Client: The target is small ribosomal subunit protein uS19, with this sequence: MGRSLKKGPFVDDHLMKKVEAQQGAEKKKVIKTWSRRSTIFPSFVGFTIAVYDGRKHVPVYIQEDMVGHKLGEFAPTRTYRGHVADDKKTKR

The starting design is a 68-residue minibinder: GEPVELTPEQEKVVIEALKDYKEFGMIESVPESLERFKRYMAENEEGKDFADLLEDFLEEVKEEKAQQ

A model of the two together, with the target as the first chain:
């Protein structure tokens, strides 16, 4: 059960470690993440982060005006799925 | 309940996530965690989409590892 009590911006430390591992890279690889709740930090600018939306990883190029937003904002899901087929067979 | 069957694409995504988390030392066993996730889904699917379920699960297993 996740904690809604986390103070300040949340970031998955797995994601942060992946970003840190590529800080010195001449050519940054696309970083896949499953953490939609992670906040976009200034150090993420310039990366392409592929955010899982429940079906695929959506590549999101991180720009400065995205800092402070959550990754999931740029890879929307239908959280309650009221208007989508609810059988989990969403592939066509 | 019974284990939930994942679509081939879902299973691929879950395995990829688990391998990635293991590479960073956040879980110890991909096969064990995959089986655990299938049971987790069966018990926690109500009202959540797959992205939320997987995200919640990854946080849970990471926290358990950190307690070691």
């Amino acid at each position: 059960m996740g904690r809604s009590l986390k103070k300040g911006p949340f970031v998955d430390d797995h994601l942060m470690k992946k970003v840190e591992a590529q800080q010195g890279a001449e050519k940054k690889k696309v970083i896949k993440t499953w953490s939609r709740r992670s906040t976009i930090f200034p150090s993420f600018v310039g990366f392409t982060i592929a955010v899982y939306d429940g079906r695929k990883h959506v590549p999101v190029y991180i720009q400065e005006d995205m800092v402070g937003h959550k990754l999931g904002e740029f890879a929307p899901t239908r959280t309650y799925r009221g208007h989508v087929a609810d059988d989990k067979k969403t592939k066509r | 309940g019974e284990p939930v069957e994942l679509t081939p694409e879902q299973e691929k995504v879950v395995i990829e996530a688990l391998k990635d988390y293991k590479e960073f030392g956040m879980i110890e066993s991909v096969p064990e965690s995959l089986e655990r996730f299938k049971r987790y889904m069966a018990e926690n699917e109500e009202g959540k989409d797959f992205a939320d379920l997987l995200e919640d699960f990854l946080e849970e297993v990471k926290e358990e590892k950190a307690q070691q």

How does it sit?

Consultant: All structures and outcomes here are computed, not measured. The binder's first and third helices meet the target. Binder E16, A17, D20, L54 and L58 surround target W34, while binder V13, F50, A51 and L54 lie against target Y52. Binder Y21, F24 and loop residue M26 cover the target helix around H14.

Salt bridges link binder E16 to target K32, binder D20 to target K18, binder E55 and D56 to target R37, and binder K62 to target D12.

Client: In which direction do the binder replacements M26→R and E55→N push binding?

Consultant: Downward, the predictions say. R26 forms a salt bridge with target D13 but gives up methionine's fit against D13, H14 and K17. The shorter, neutral N55 still hydrogen-bonds to the target backbone, yet loses the salt bridge to target R37. Either change could be responsible.

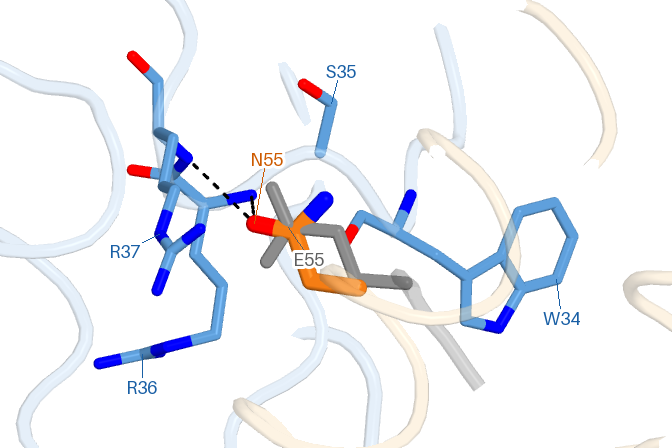
E55→N is shown with the old side chain gray, the new one orange, and target W34, S35, R36 and R37 blue. The close-ups each come from a single predicted structure, whose polar contacts are dashed; a bond that most other predictions lack is treated as absent in the text.

Client: Would you classify binding with Y21→F and F24→L as increased, decreased or unchanged?

Consultant: Decreased, as modelled. Without its hydroxyl, binder position 21 loses the hydrogen bond to target D12 and moves from target H14 to W34. The smaller L24 keeps target H14 but no longer reaches K17 or K18. Binder E23 gains a salt bridge, while binder E16 loses its own.

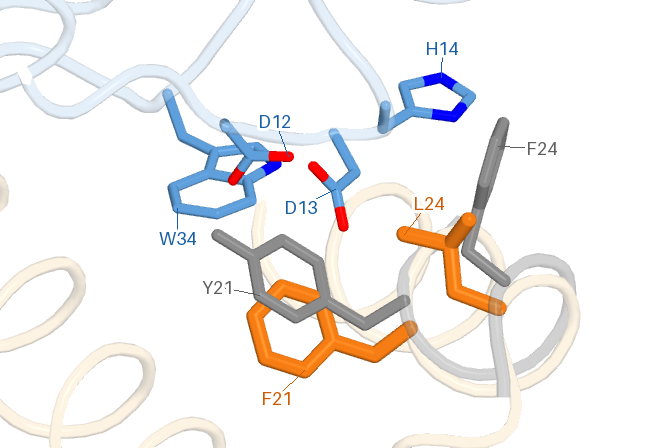
Y21→F and F24→L appear near target D12, D13, H14 and W34, with the old binder laid onto the new pose.

Client: Suppose someone swaps in D20→H and L54→A. Is that an upgrade?

Consultant: No, a large predicted downgrade. Binder D20 ordinarily pairs with target K18 and touches H14 and W34, while binder L54 spans target W34 and Y52. Removing both charge and hydrophobic bulk may be too much, but this candidate has no reliable pose to inspect.

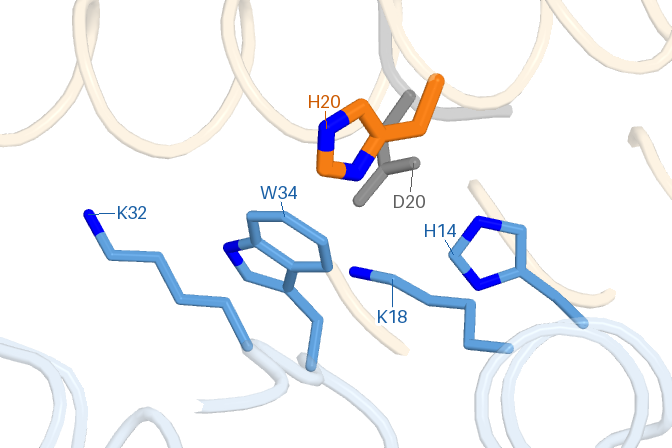
D20→H is laid onto the earlier pose, beside target H14, K18, K32 and W34.

Client: Assume A51→L is introduced. Is binding predicted to drop?

Consultant: Yes, predicted to drop steeply. A51, on the binder's third helix, nestles against target Y52 and D53. The candidate cannot be placed with confidence, so I can only infer that leucine is too big for that space.

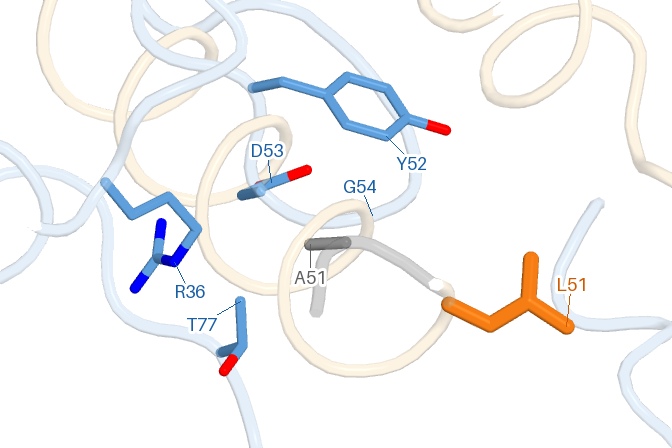
A51→L is laid onto the earlier pose, among target R36, Y52, D53, G54 and T77.

Client: Would L58→Y disrupt binding?

Consultant: Yes, predicted binding is weaker. Binder L58 rests against target W34, whereas tyrosine finds no lasting contact. Its larger, more rigid ring probably fits poorly beside the tryptophan. A new salt bridge from binder D49 to target R78 does not compensate.

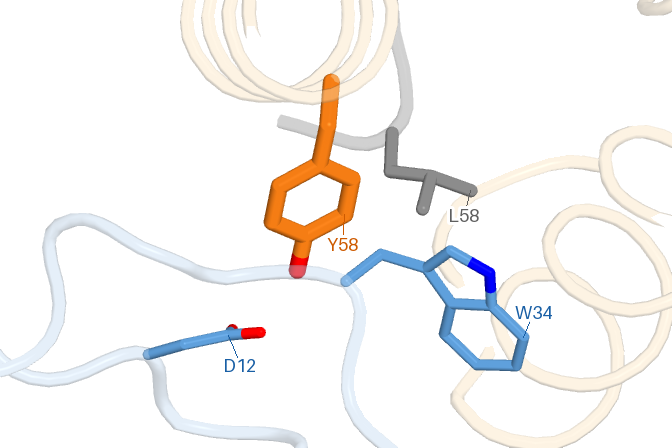
L58→Y is shown with target D12 and W34.

Client: Is the interaction likely to be reinforced by F24→I with M26→R?

Consultant: No, it is expected to be undermined. I24 retains target K17 but lets go of H14 and K18. R26 forms salt bridges with target D12 and D13, while binder Y21 loses its hydrogen bond to D12. Charge pairing seems a poor substitute for broad coverage of this target helix.

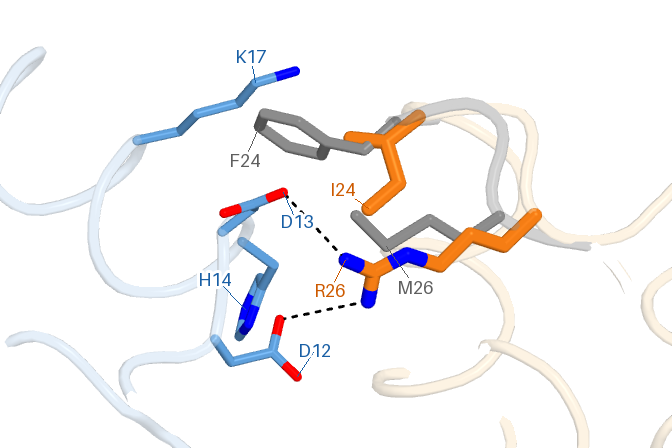
F24→I and M26→R appear near target D12, D13, H14 and K17, with the old binder laid onto the new pose.

Client: Which way do V13→I and K62→Y push binding?

Consultant: Downward, by prediction. Binder I13 touches target Y52 as valine does. Y62 exchanges lysine's salt bridge with target D12 for a hydrogen bond and contact with target D13. Losing a positive charge beside these acids is a plausible cost, though the extra bulk of I13 may also matter.

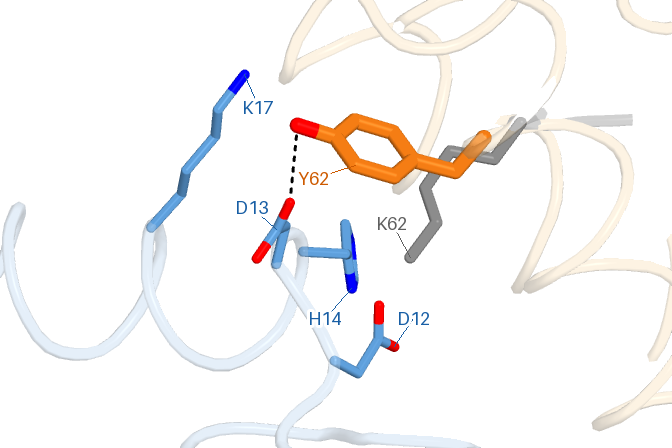
K62→Y is shown with target D12, D13, H14 and K17.

Client: How would you classify binding with D49→T and E55→V?

Consultant: As decreased, in the predictions. Binder E55 hydrogen-bonds to target S35 and the backbone of R36 and R37, and pairs with R37's charge. Valine can do none of that and only grazes the loop. Binder T49 likewise loses aspartate's hydrogen bond to target T77.

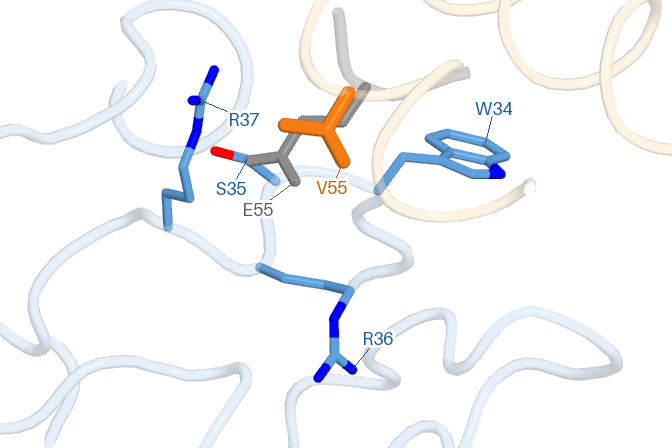
E55→V is shown beside target W34, S35, R36 and R37.

Client: Suppose D20→G goes in alone. Would that be an upgrade?

Consultant: No, a severe computed downgrade, with no trustworthy pose. Glycine removes the side chain that pairs with target K18 and lies against H14 and W34, and it may also loosen the binder's first helix. The starting design remains the running best.

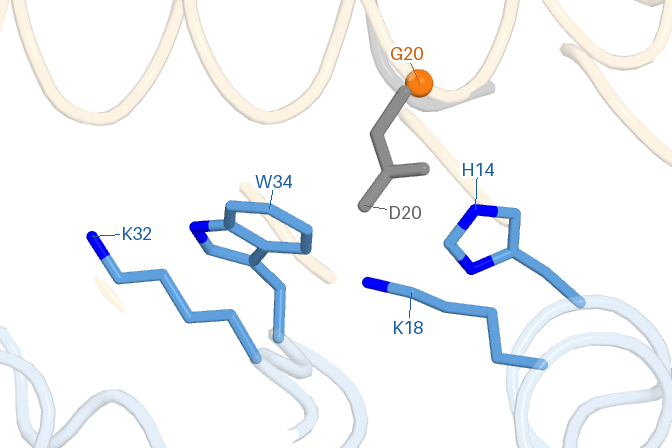
D20→G is laid onto the earlier pose, near target H14, K18, K32 and W34.

Client: Assume E59→Q is introduced. Does predicted binding drop?

Consultant: No, it is predicted to rise. E59, on the binder's third helix, touches target F10 but puts a negative charge close to target D12. Glutamine is similar in size and neutral, and its amide hydrogen-bonds to D12, apparently turning repulsion into attraction. Binder Y21 also settles against D12. This candidate becomes the running best, so Q59 carries forward.

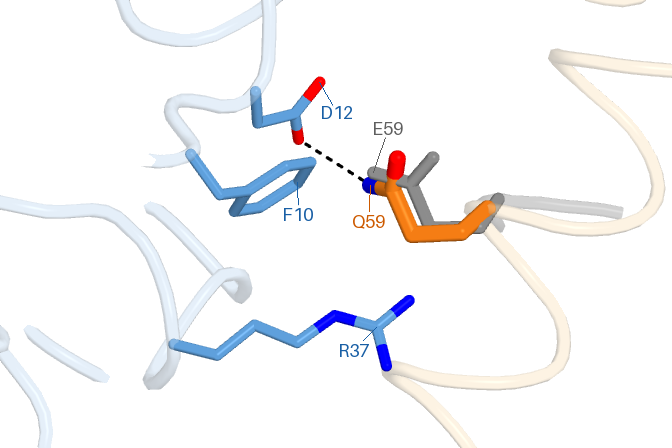
E59→Q is shown with target F10, D12 and R37.

Client: Would adding V13→A and Y21→F disrupt binding?

Consultant: Yes, modelled binding is badly disrupted. Binder A13 still reaches target Y52. F21 keeps target H14 but loses both the hydrogen bond and the contact with D12, and binder F24 and M26 cover less of the target helix. That suggests the tyrosine hydroxyl matters, although neither candidate with F21 isolates it.

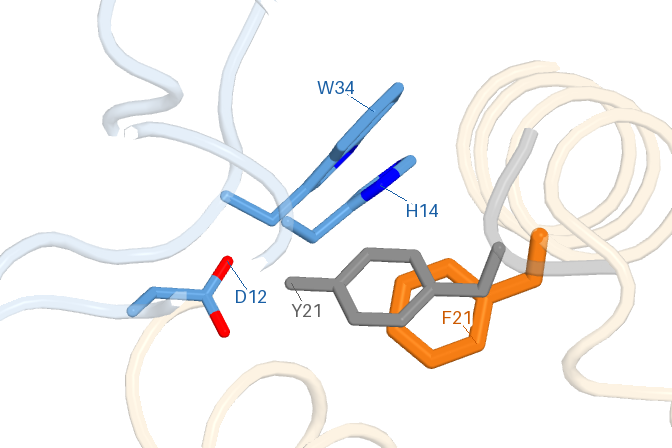
Y21→F is shown with target D12, H14 and W34.

Client: Are S29→D and E43→K likely to reinforce the interaction?

Consultant: Yes, it is predicted to be reinforced. Binder position 29 lies in a loop and 43 in the second helix. Neither touches the target steadily before or after, so the contacts do not explain the gain. Both replacements join Q59 in the running best.

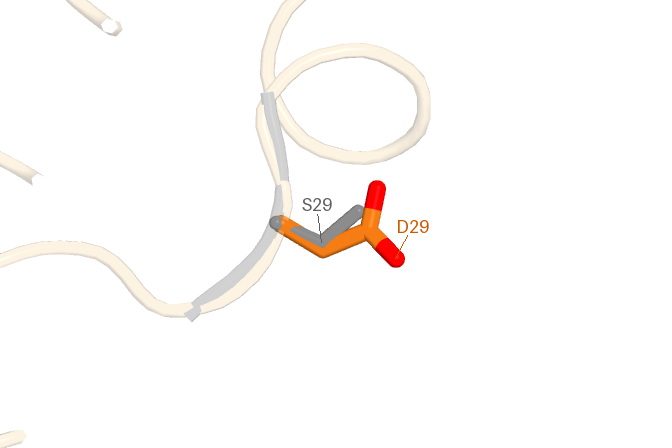
S29→D is shown, with no target residue close enough to draw.

Client: In which direction does E55→W move binding?

Consultant: Downward, as computed. Tryptophan spreads across target F10, D12, W34, S35 and R37, but sacrifices glutamate's backbone hydrogen bonds and its salt bridge to R37. Binder Q59 also loses its bond to target D12. This target loop appears to value polar partners over bulk.

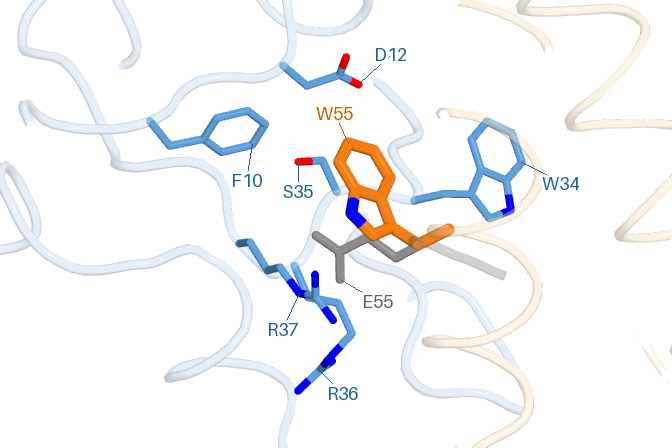
E55→W is shown among target F10, D12, W34, S35, R36 and R37.

Client: Classify binding after M26→L: increased, decreased or unchanged?

Consultant: Greatly decreased, by prediction. From its binder loop, methionine lies along target D13, H14 and K17, while leucine meets only H14. Binder D20 also loses a hydrogen bond it makes to target H14 in the running best. Though similarly hydrophobic, branched leucine probably cannot follow the surface as flexible methionine does.

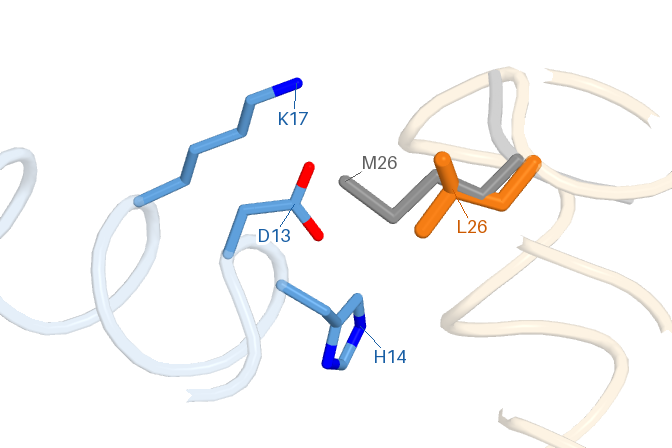
M26→L is shown with target D13, H14 and K17.

Client: Suppose someone swaps in E16→L and D56→Q. An upgrade?

Consultant: No, a large modelled downgrade. Binder L16 stays against target W34 but cannot pair with K32, and binder Q56 loses the salt bridge to target R37. Both remove an acid facing a basic target residue, which probably explains the fall, though their shares cannot be separated.

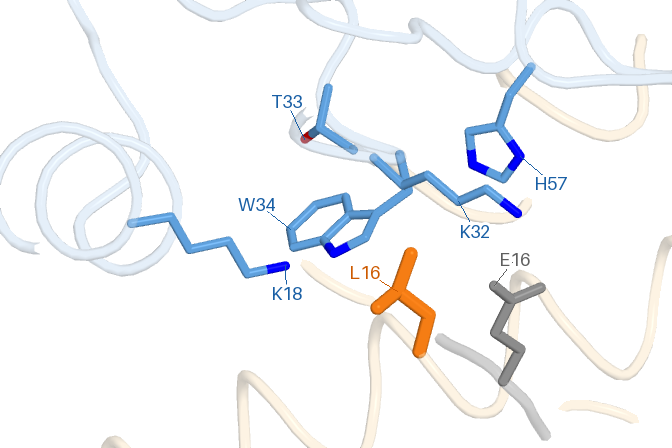
E16→L is shown with target K18, K32, T33, W34 and H57.

Client: Assume M26→L comes with L53→V. Is binding predicted to drop?

Consultant: Yes, predicted to drop sharply. L26 again holds only target H14, and binder Q59 loses its hydrogen bond to target D12. Binder position 53 makes no stable target contact either way. M26→L is very costly alone, so the valine need not be at fault.

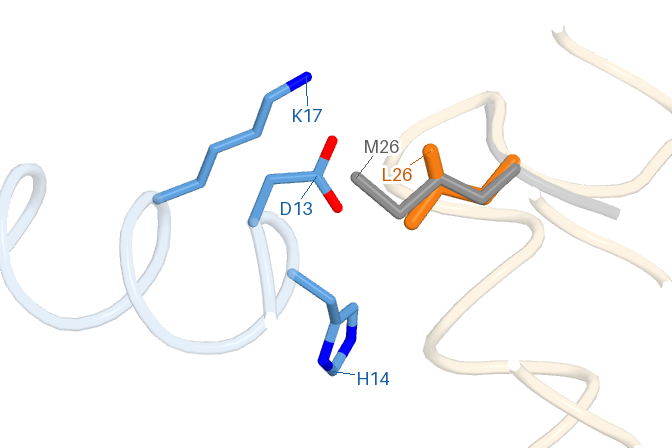
M26→L appears beside target D13, H14 and K17.

Client: Would P3→E together with M26→L disrupt binding?

Consultant: Yes, heavily, in the predictions. Position 3, near the binder's N-terminus, has no steady hold on the target as proline or glutamate. L26 once more lets go of target D13 and K17, and the added acid offers no rescue.

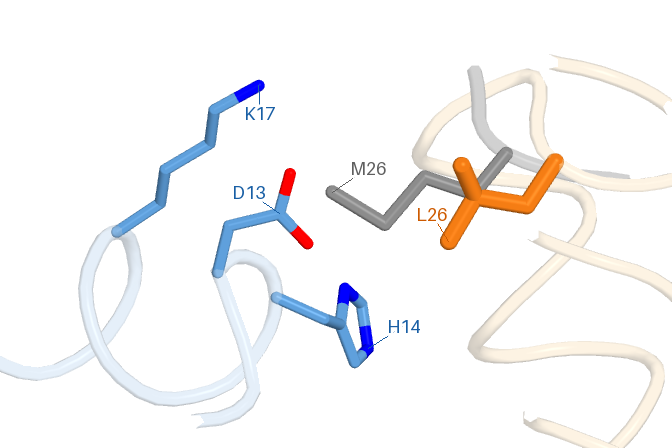
Target D13, H14 and K17 are drawn around M26→L.

Client: Is the interaction likely to be reinforced by V13→L and E16→Q?

Consultant: No, it is expected to be greatly undermined. Binder V13 normally touches target Y52, and binder E16 pairs with target K32. Leucine might crowd the tyrosine, and glutamine lacks the charge for that salt bridge, but without a dependable pose the cause stays uncertain.

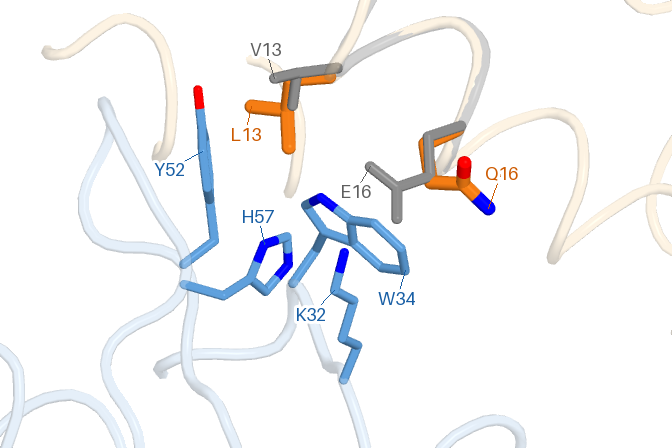
V13→L and E16→Q are laid onto the earlier pose, near target K32, W34, Y52 and H57.

Client: Which way do E16→L and Y21→L push binding?

Consultant: Far downward, as modelled. L16 loses the salt bridge and merely brushes target K32 and H57. L21 leaves target D12 and H14 for W34, giving up tyrosine's hydrogen bond. Binder E55 also ends up near target D12, where the like charges may repel.

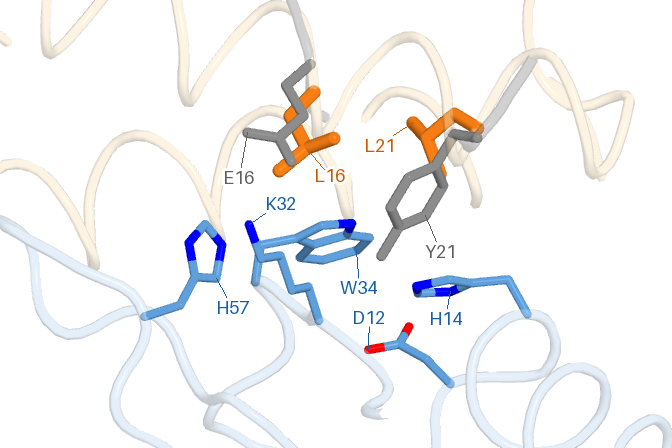
Y21→L and E16→L are shown with target D12, H14, K32, W34 and H57.

Client: Which design comes out best overall?

Consultant: The one carrying S29→D, E43→K and E59→Q. Its predicted binding is far better than the starting design's, and its interface is modelled with confidence.

Its sequence is: GEPVELTPEQEKVVIEALKDYKEFGMIEDVPESLERFKRYMAKNEEGKDFADLLEDFLQEVKEEKAQQ

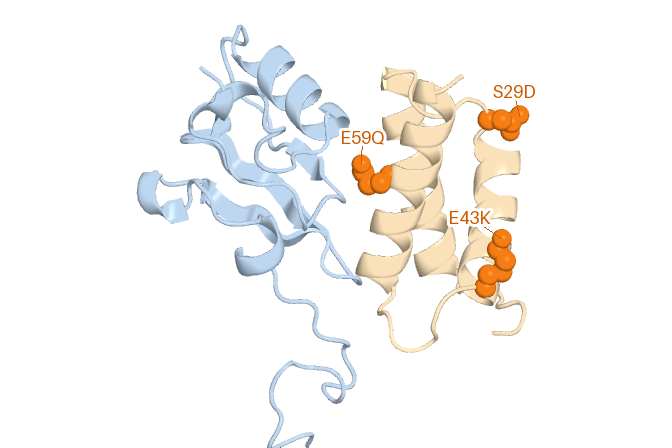
The whole final complex shows the target in pale blue and the binder in pale orange, with S29→D, E43→K and E59→Q as orange spheres.

Client: So what does this target want from a binder?

Consultant: The predictions favor acids facing its basic residues: binder E16 at target K32, binder D20 at target K18, and binder E55 and D56 at target R37, with E55 also bonding to the loop's backbone. Around the acidic target D12, they favor hydrogen-bond donors and positive charge, supplied by binder Y21, Q59 and K62.

Along the target helix from D13 to K18, they favor the broad coverage of an aromatic F24 and a flexible M26 on the binder. Target W34 suits a leucine at binder position 58, and target Y52 a small alanine at binder position 51. Single replacements support the choices at binder positions 20, 26, 51, 55, 58 and 59. The rest come from paired changes, including the unexplained benefit of binder D29 and K43.

The predictions argue against an acid beside target D12, against stripping the binder's existing salt bridges, and against bulkier residues at binder positions 51, 55 and 58. They also warn against assuming that a similar residue is safe, since even leucine for the binder's M26 brings a large predicted loss.